The target is a DNA-binding Lrp family transcriptional regulator from Rhodobacterales.

Target sequence: MPDLDKTDQQILDLMKRDSRIPNSELAEQVGLSPSTCWRRVKALENAGVIRHYTVALDDARQGLGFGAIVHVRLTRHDPDQLAAFLRVVQNRQEIRACHATTGQADYHLHVVCADIEAYNVFLDQVLFRIPAVASAQTNVILRTIKV

Starting minibinder sequence: SNNSNRYVVKMSSLKPSEVEKEVEIFAKILDLNEKETELVRKILKLLLGKAEKIEADKEKGSLRIDFDIEIYRR

Predicted complex (target, then binder):
């Protein structure tokens, strides 16, 4: 992959703050012609530095008032059970992120639901039904400071 | 030295009549507002008999609910 130069970094910084910035305004702020700026942005997209465009939504205004960081420990040494766990993770919208981590837990999940009642349903119908999962520690998100 | 900023409730030991007492303790330890306190009350009531334990850590400001899922399944 080609290295990013200073102009690429400036483009990315501006687009991270407002991806709807018009190309002519972006070009002006980074000191490029509009056509050169457009090509730079396309190159960043084609290289996969810009993965895709999306929106950030406010969870509370979407009726999603419960969040947790869930530390999951798996049972040992069964590749089929691990694959089943990962498949559930990929398919459930409540699970916003999942990372394999060092430490005592095998995986960290970021889970978001409507409320604690929905989380209880998620436990019963999703998490507790995954054979690979031996234990879970739910760290309740009391406040979100930065997203 | 017994230097613990952590408060733990074993859910097997918690009677329903004790829930409000435990809510008050958690709210004090974590300096919870009314909305957060109501969340803890719902957690204790709803997860009684399901969770293994609930822990507050004053230093971290965290609330953690532990599940032993293999025991729960059986």
């Amino acid at each position: 992959m080609p290295d990013l130069d200073k102009t690429d970094q400036q483009i990315l910084d501006l687009m991270k703050r407002d991806s709807r910035i018009p190309n002519s305004e972006l070009a002006e702020q980074v000191g490029l012609s509009p056509s050169t700026c457009w090509r730079r942005v396309k190159a960043l997209e084609n290289a996969g530095v810009i993965r895709h465009y999306t929106v950030a939504l406010d969870d509370a205004r979407q009726g999603l008032g419960f969040g947790a960081i869930v530390h999951v420990r798996l049972t040992r040494h069964d590749p089929d059970q691990l694959a089943a766990f990962l498949r559930v993770v990929q398919n459930r919208q409540e699970i916003r992120a999942c990372h394999a981590t060092t430490g005592q837990a095998d995986y960290h999940l970021h889970v978001v639901c409507a409320d604690i009642e929905a989380y209880n349903v998620f436990l019963d119908q999703v998490l507790f039904r995954i054979p690979a999962v031996a234990s879970a520690q739910t760290n309740v998100i009391l406040r979100t400071i930065k997203v | 030295s017994n230097n613990s900023n952590r408060y733990v409730v074993k859910m097997s030991s918690l009677k329903p009549s004790e829930v409000e007492k435990e809510v008050e303790i958690f709210a004090k330890i974590l300096d919870l507002n009314e909305k957060e306190t109501e969340l803890v009350r719902k957690i204790l009531k709803l997860l009684l008999g399901k969770a293994e334990k609930i822990e507050a850590d004053k230093e971290k400001g965290s609330l953690r609910i532990d599940f032993d899922i293999e025991i729960y399944r059986r």

Every structure here was computed, and every verdict on binding is a prediction drawn from those models rather than a measurement.

## Variant 1: Ile65→Gln

Carrying Ile65→Gln, the design was predicted to bind far more weakly than the starting sequence, which remained the current lead. Ile65, in the binder's third strand, had paired its backbone with target Thr138 and rested against Thr138 and Val140. The variant could not be placed reliably on the target, perhaps because a polar amide suits that largely nonpolar patch poorly.

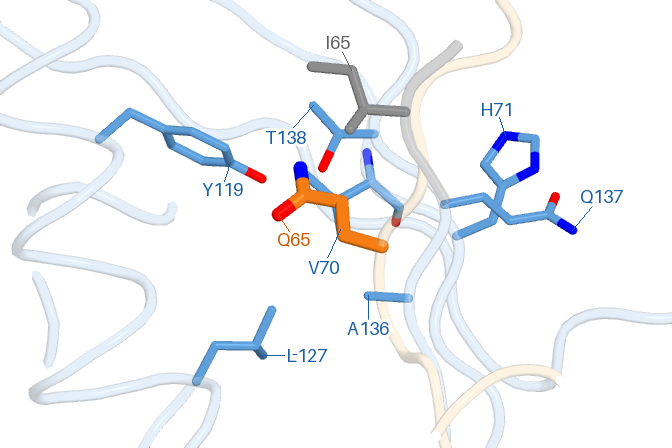
Ile65→Gln laid onto the earlier pose, with the old side chain gray, the new one orange, and target residues including Gln137 and Thr138 blue. Throughout, dashed lines are the polar contacts of just the one model drawn; the discussion ignores those that don't recur across predictions.

## Variant 2: Leu47→Phe

Predicted affinity after Leu47→Phe stood above that of the current lead. Leu47, in the binder's second helix, had only grazed target Asn120 and Leu123. Phenylalanine settled against these and Ile116, suggesting that its larger ring filled spare room beside the target helix. Phe47 was carried forward.

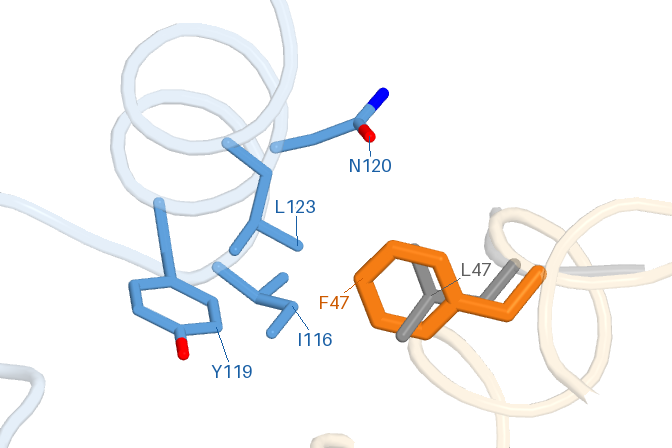
Leu47→Phe beside target Ile116, Tyr119, Asn120 and Leu123.

## Variant 3: Ile65→His and Asp66→Thr

With Ile65→His and Asp66→Thr, modelled binding fell far short of the current lead's. These strand neighbors had touched target Thr138 and Val140 (Ile65) and Gln137 (Asp66). No trustworthy complex emerged. Another polar residue at position 65 was a plausible cause, though the substitutions were not separated.

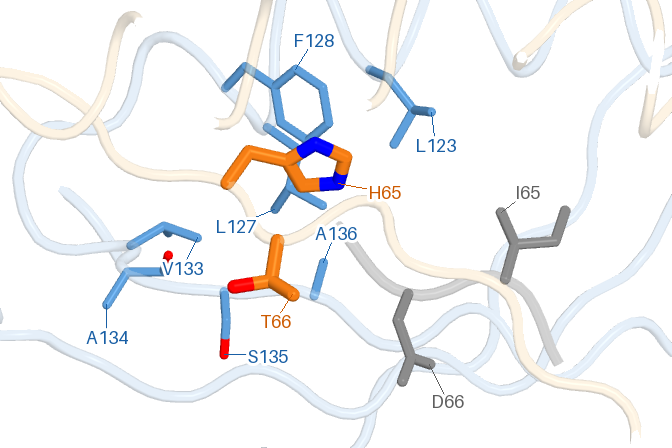
Ile65→His and Asp66→Thr laid onto the earlier pose, with target Leu123, Phe128 and Ala136.

## Variant 4: Ile65→Val and Phe67→Pro

Versus the current lead, the variant with Ile65→Val and Phe67→Pro was predicted to be much the weaker binder. Val65 kept the backbone hydrogen bond to target Thr138 but lost isoleucine's packing. Pro67, lacking an amide hydrogen, gave up the backbone bond to target Ala136 and no longer reached Leu123. Either change could have undermined the pairing of binder and target strands.

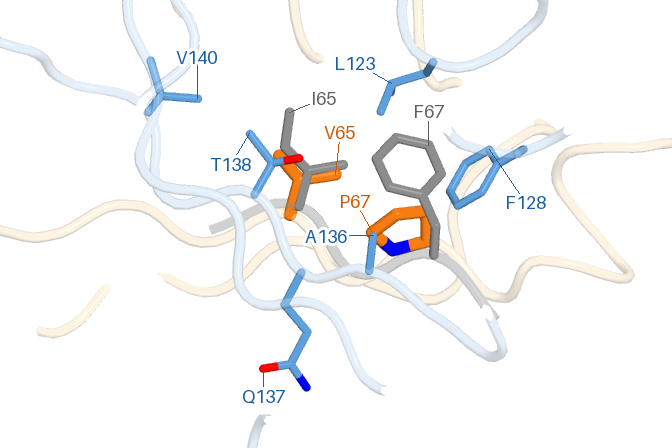
Ile65→Val and Phe67→Pro with target Leu123, Phe128, Ala136, Thr138 and Val140.

## Variant 5: Lys50→Tyr

Engineered into the current lead, Lys50→Tyr greatly loosened predicted binding. From a binder loop, Lys50 had made a hydrogen bond to target Asn120 and a salt bridge to Asp124. Tyrosine removed the charge and added bulk, but without a dependable model of the complex it was unclear which mattered.

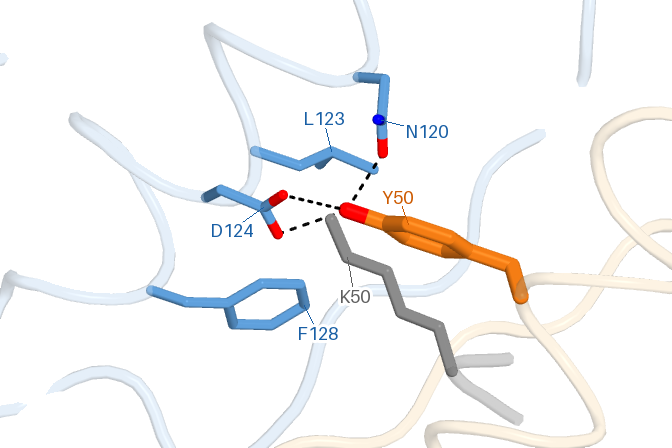
Lys50→Tyr near target Asn120, Leu123, Asp124 and Phe128.

## Variant 6: Ile65→Gln and Glu70→Lys

Introducing Ile65→Gln and Glu70→Lys into the current lead sharply decreased its computed affinity. Glu70, in the binder's third helix, had touched target Thr75 and bonded to the backbone of Ala134. The variant's placement was uncertain. Gln65 had already been damaging alone, so the result said little about the charge reversal, except that it offered no rescue.

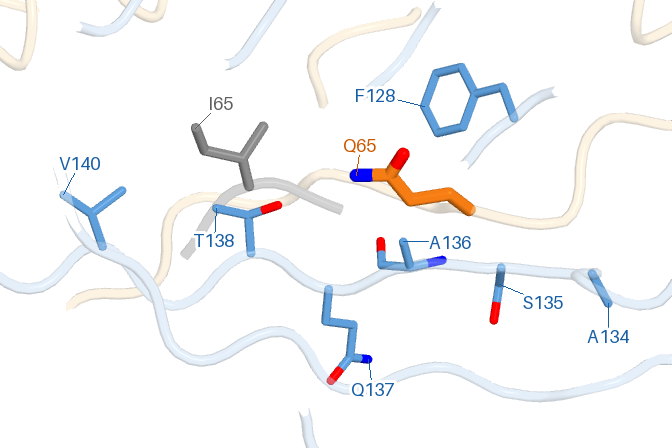
Ile65→Gln laid onto the earlier pose, near target Gln137, Thr138 and Val140.

## Variant 7: Leu46→Tyr

Carrying Leu46→Tyr, the binder was expected to hold about as well as the current lead. On the binder's second helix, tyrosine kept leucine's contacts with target Ile116 and Glu117 and added Asn120. Binder Tyr72 gained hydrogen bonds to Asn120, while Lys50 lost its links to target Asn120 and Asp124. Gains and losses may have cancelled, and Leu46 stayed.

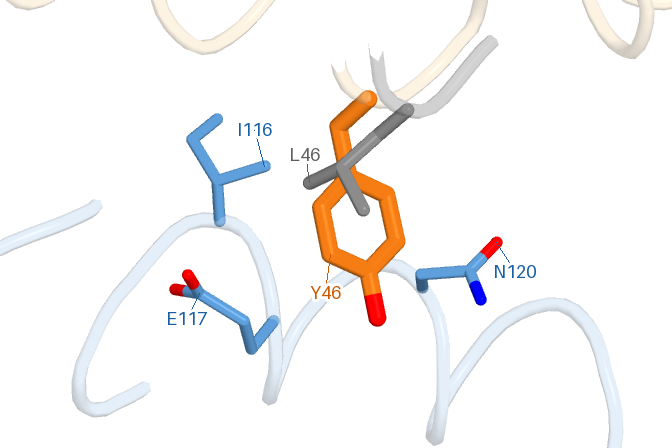
Leu46→Tyr against target Ile116, Glu117 and Asn120.

## Variant 8: Ile65→Asn

Computed affinity after Ile65→Asn stood far below that of the current lead, and no reliable bound arrangement was found. Asparagine is short, polar and less at home in strands than isoleucine, so it probably could not replace the packing against target Thr138 and Val140.

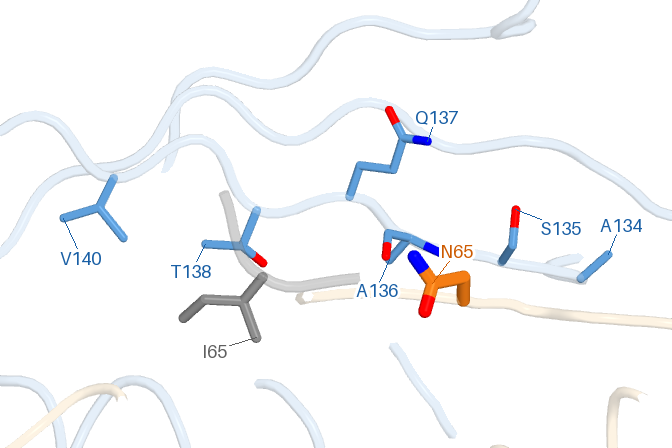
Ile65→Asn laid onto the earlier pose, near target Gln137, Thr138 and Val140.

## Variant 9: Leu39→Phe

The Leu39→Phe variant's predicted binding underperformed the current lead's by a wide margin. On the binder's second helix, the ring kept leucine's contacts with target Phe66 and Ile116 and also reached Val140. However, binder Glu36 lost its salt bridge to target Arg143. The extra bulk may have disturbed an already snug fit, a reminder that added contacts need not help.

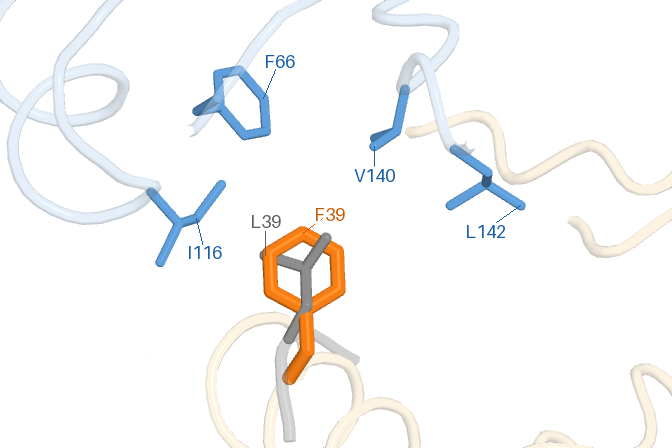
Leu39→Phe among target Phe66, Ile116, Val140 and Leu142.

## Variant 10: Phe67→Met and Ile69→Lys

Versus the current lead, the variant with Phe67→Met and Ile69→Lys was predicted to be much the stronger binder. Met67 preserved the packing against target Leu123 and Phe128 and the backbone bond to Ala136. In the binder's third helix, Lys69 still lay against target Phe128 and bonded to Ala134, but exchanged isoleucine's other packing for hydrogen bonds to the backbone of Ile130, Pro131 and Val133. A lysine's charged tip is a natural partner for a loop's exposed carbonyls.

Binder Tyr72 also gained hydrogen bonds to target Asn120 and contact with Leu123, while Lys50 released target Asn120 and Asp124. Neither substitution could be credited alone, and both were carried forward.

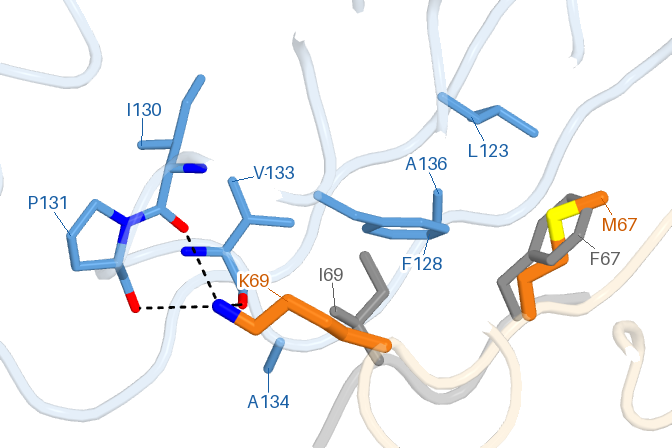
Phe67→Met and Ile69→Lys with target Leu123, Phe128, Ile130, Pro131 and Val133.

## Variant 11: Ile65→Asn and Tyr72→Leu

Built into the current lead, Ile65→Asn and Tyr72→Leu greatly loosened modelled binding. Tyr72, in the binder's third helix, had hydrogen-bonded to target Asn120 and Asp124 while leaning on Leu123 and Phe128. A leucine side chain cannot form such bonds, but the variant gave no credible complex, and Asn65 alone had already been very costly.

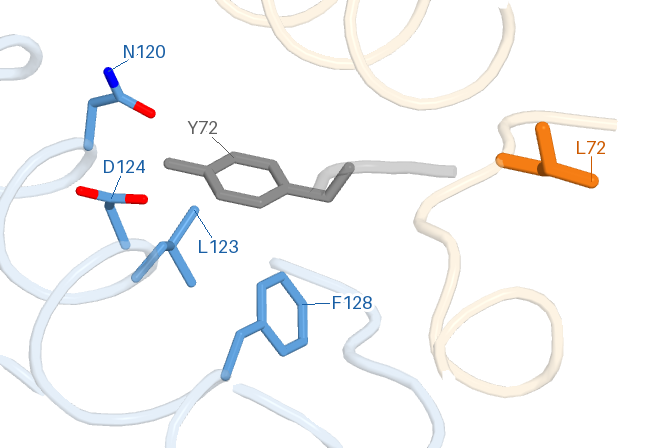
Tyr72→Leu laid onto the earlier pose, near target Asn120, Leu123, Asp124 and Phe128.

## Variant 12: Arg64→Tyr and Lys69→Leu

Introducing Arg64→Tyr and Lys69→Leu into the current lead steeply decreased its predicted affinity. On the binder's strand, Tyr64 touched target Gln137 and Asn139 as arginine had. Leu69 packed much like the original isoleucine and lost the hydrogen bonds to the target loop. That loss seemed the likelier cause, although Tyr64 could not be cleared.

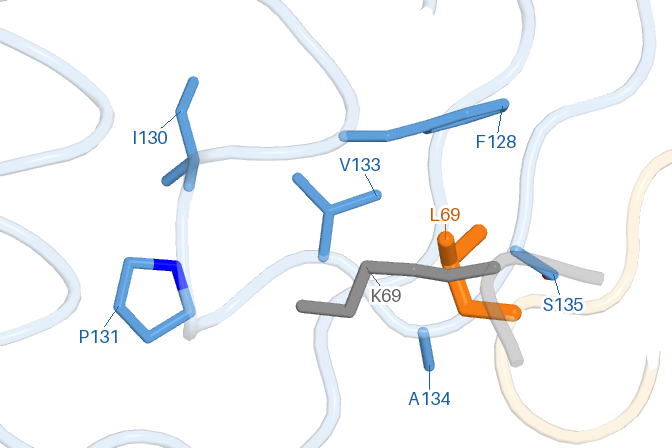
Lys69→Leu beside target Phe128, Ile130, Pro131 and Val133.

## Variant 13: Asp66→Asn and Tyr72→Gln

Carrying Asp66→Asn and Tyr72→Gln, the binder was predicted to be far weaker than the current lead. Asn66 gained a hydrogen bond to target Gln137, but Gln72 made no lasting contact, and binder Met67 slipped off target Leu123. Lys50 regained its earlier partners, apparently without making up the difference.

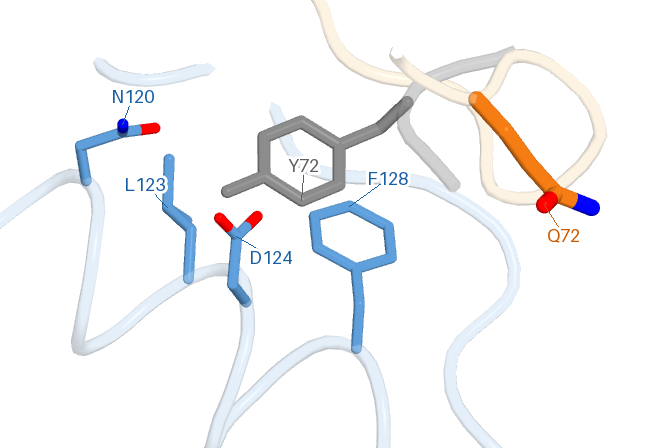
Tyr72→Gln with target Asn120, Leu123, Asp124 and Phe128.

## Variant 14: Leu46→Gln

Modelled affinity after Leu46→Gln stood below that of the current lead. Glutamine touched target Ile116 and Asn120 just as leucine had, so its own contacts did not explain the drop, though binder Leu39 lost touch with Ile116. Since tyrosine had been tolerated earlier, the position may prefer a substantial nonpolar surface.

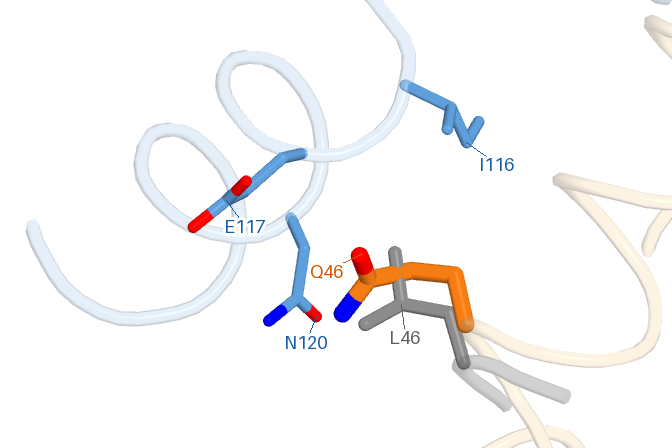
Leu46→Gln beside target Ile116, Glu117 and Asn120.

## Variant 15: Tyr72→Thr

The Tyr72→Thr variant's predicted binding underperformed the current lead's. Threonine kept no steady hold on the target, presumably being too short to reach the helix bearing Asn120 and Asp124. Binder Met67 again left target Leu123, and Lys50 again stepped in. This single substitution showed that Tyr72 itself mattered in the model.

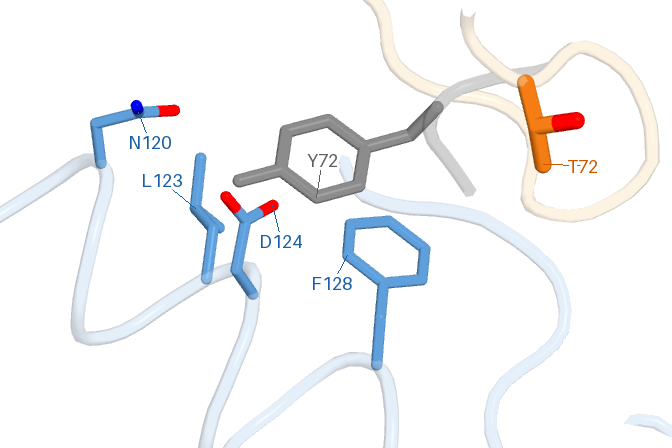
Tyr72→Thr with target Asn120, Leu123, Asp124 and Phe128.

## Variant 16: Lys69→Tyr

Versus the current lead, the Lys69→Tyr variant was predicted to be the weaker binder. Tyrosine retained contact with target Phe128 and the backbone bond to Ala134, but lost the hydrogen bonds to Ile130, Pro131 and Val133. With other contacts undisturbed, this supported the inference that lysine's grip on the loop was useful.

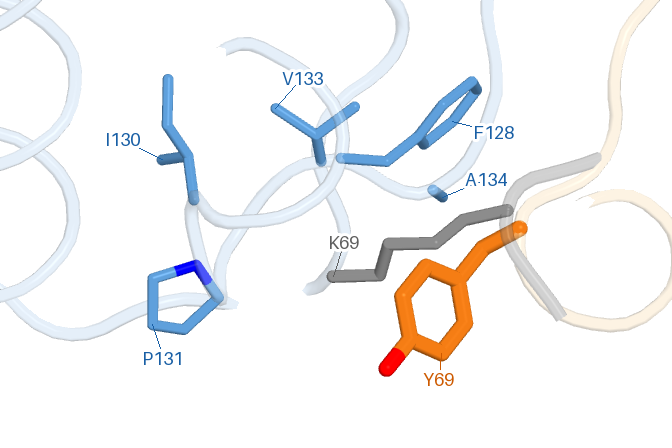
Lys69→Tyr beside target Phe128, Ile130, Pro131, Val133 and Ala134.

## The final design

Variant 10 was the best overall. It carried Leu47→Phe, Phe67→Met and Ile69→Lys, had a confidently modelled interface, and was predicted to bind far better than the starting design.

Final sequence: SNNSNRYVVKMSSLKPSEVEKEVEIFAKILDLNEKETELVRKILKLFLGKAEKIEADKEKGSLRIDMDKEIYRR

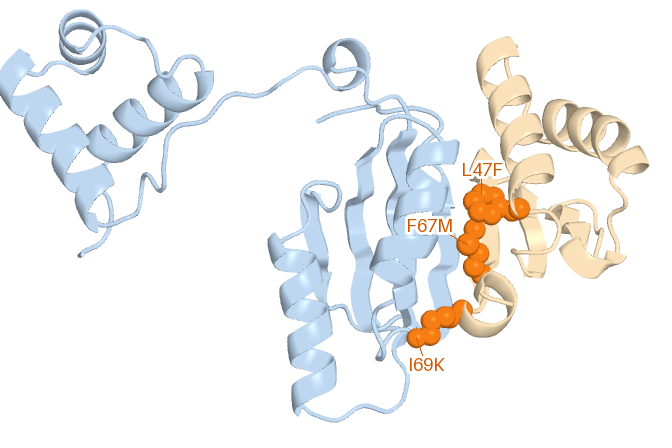
The whole final complex, with the target pale blue, the binder pale orange, and side chains that differ from the start as orange spheres.

The predictions favored a binder whose strand paired with the target's, through backbone bonds from binder positions 63, 65 and 67 to Val140, Thr138 and Ala136. Isoleucine was preferred at 65, with a sizeable hydrophobic residue at 67 against target Leu123 and Phe128. On the binder's second helix, they favored leucine at 39, leucine or tyrosine at 46, and phenylalanine at 47, with Glu36 paired to target Arg143. On the third helix, they favored long side chains that both pack and hydrogen-bond: lysine at 69 for the target loop, and tyrosine at 72 for the target helix.

The models argued against polar residues at 65, phenylalanine at 39, glutamine at 46, tyrosine at 50 or 69, and smaller side chains at 72. Proline in the pairing strand also looked unfavorable, although it was tried only alongside another substitution.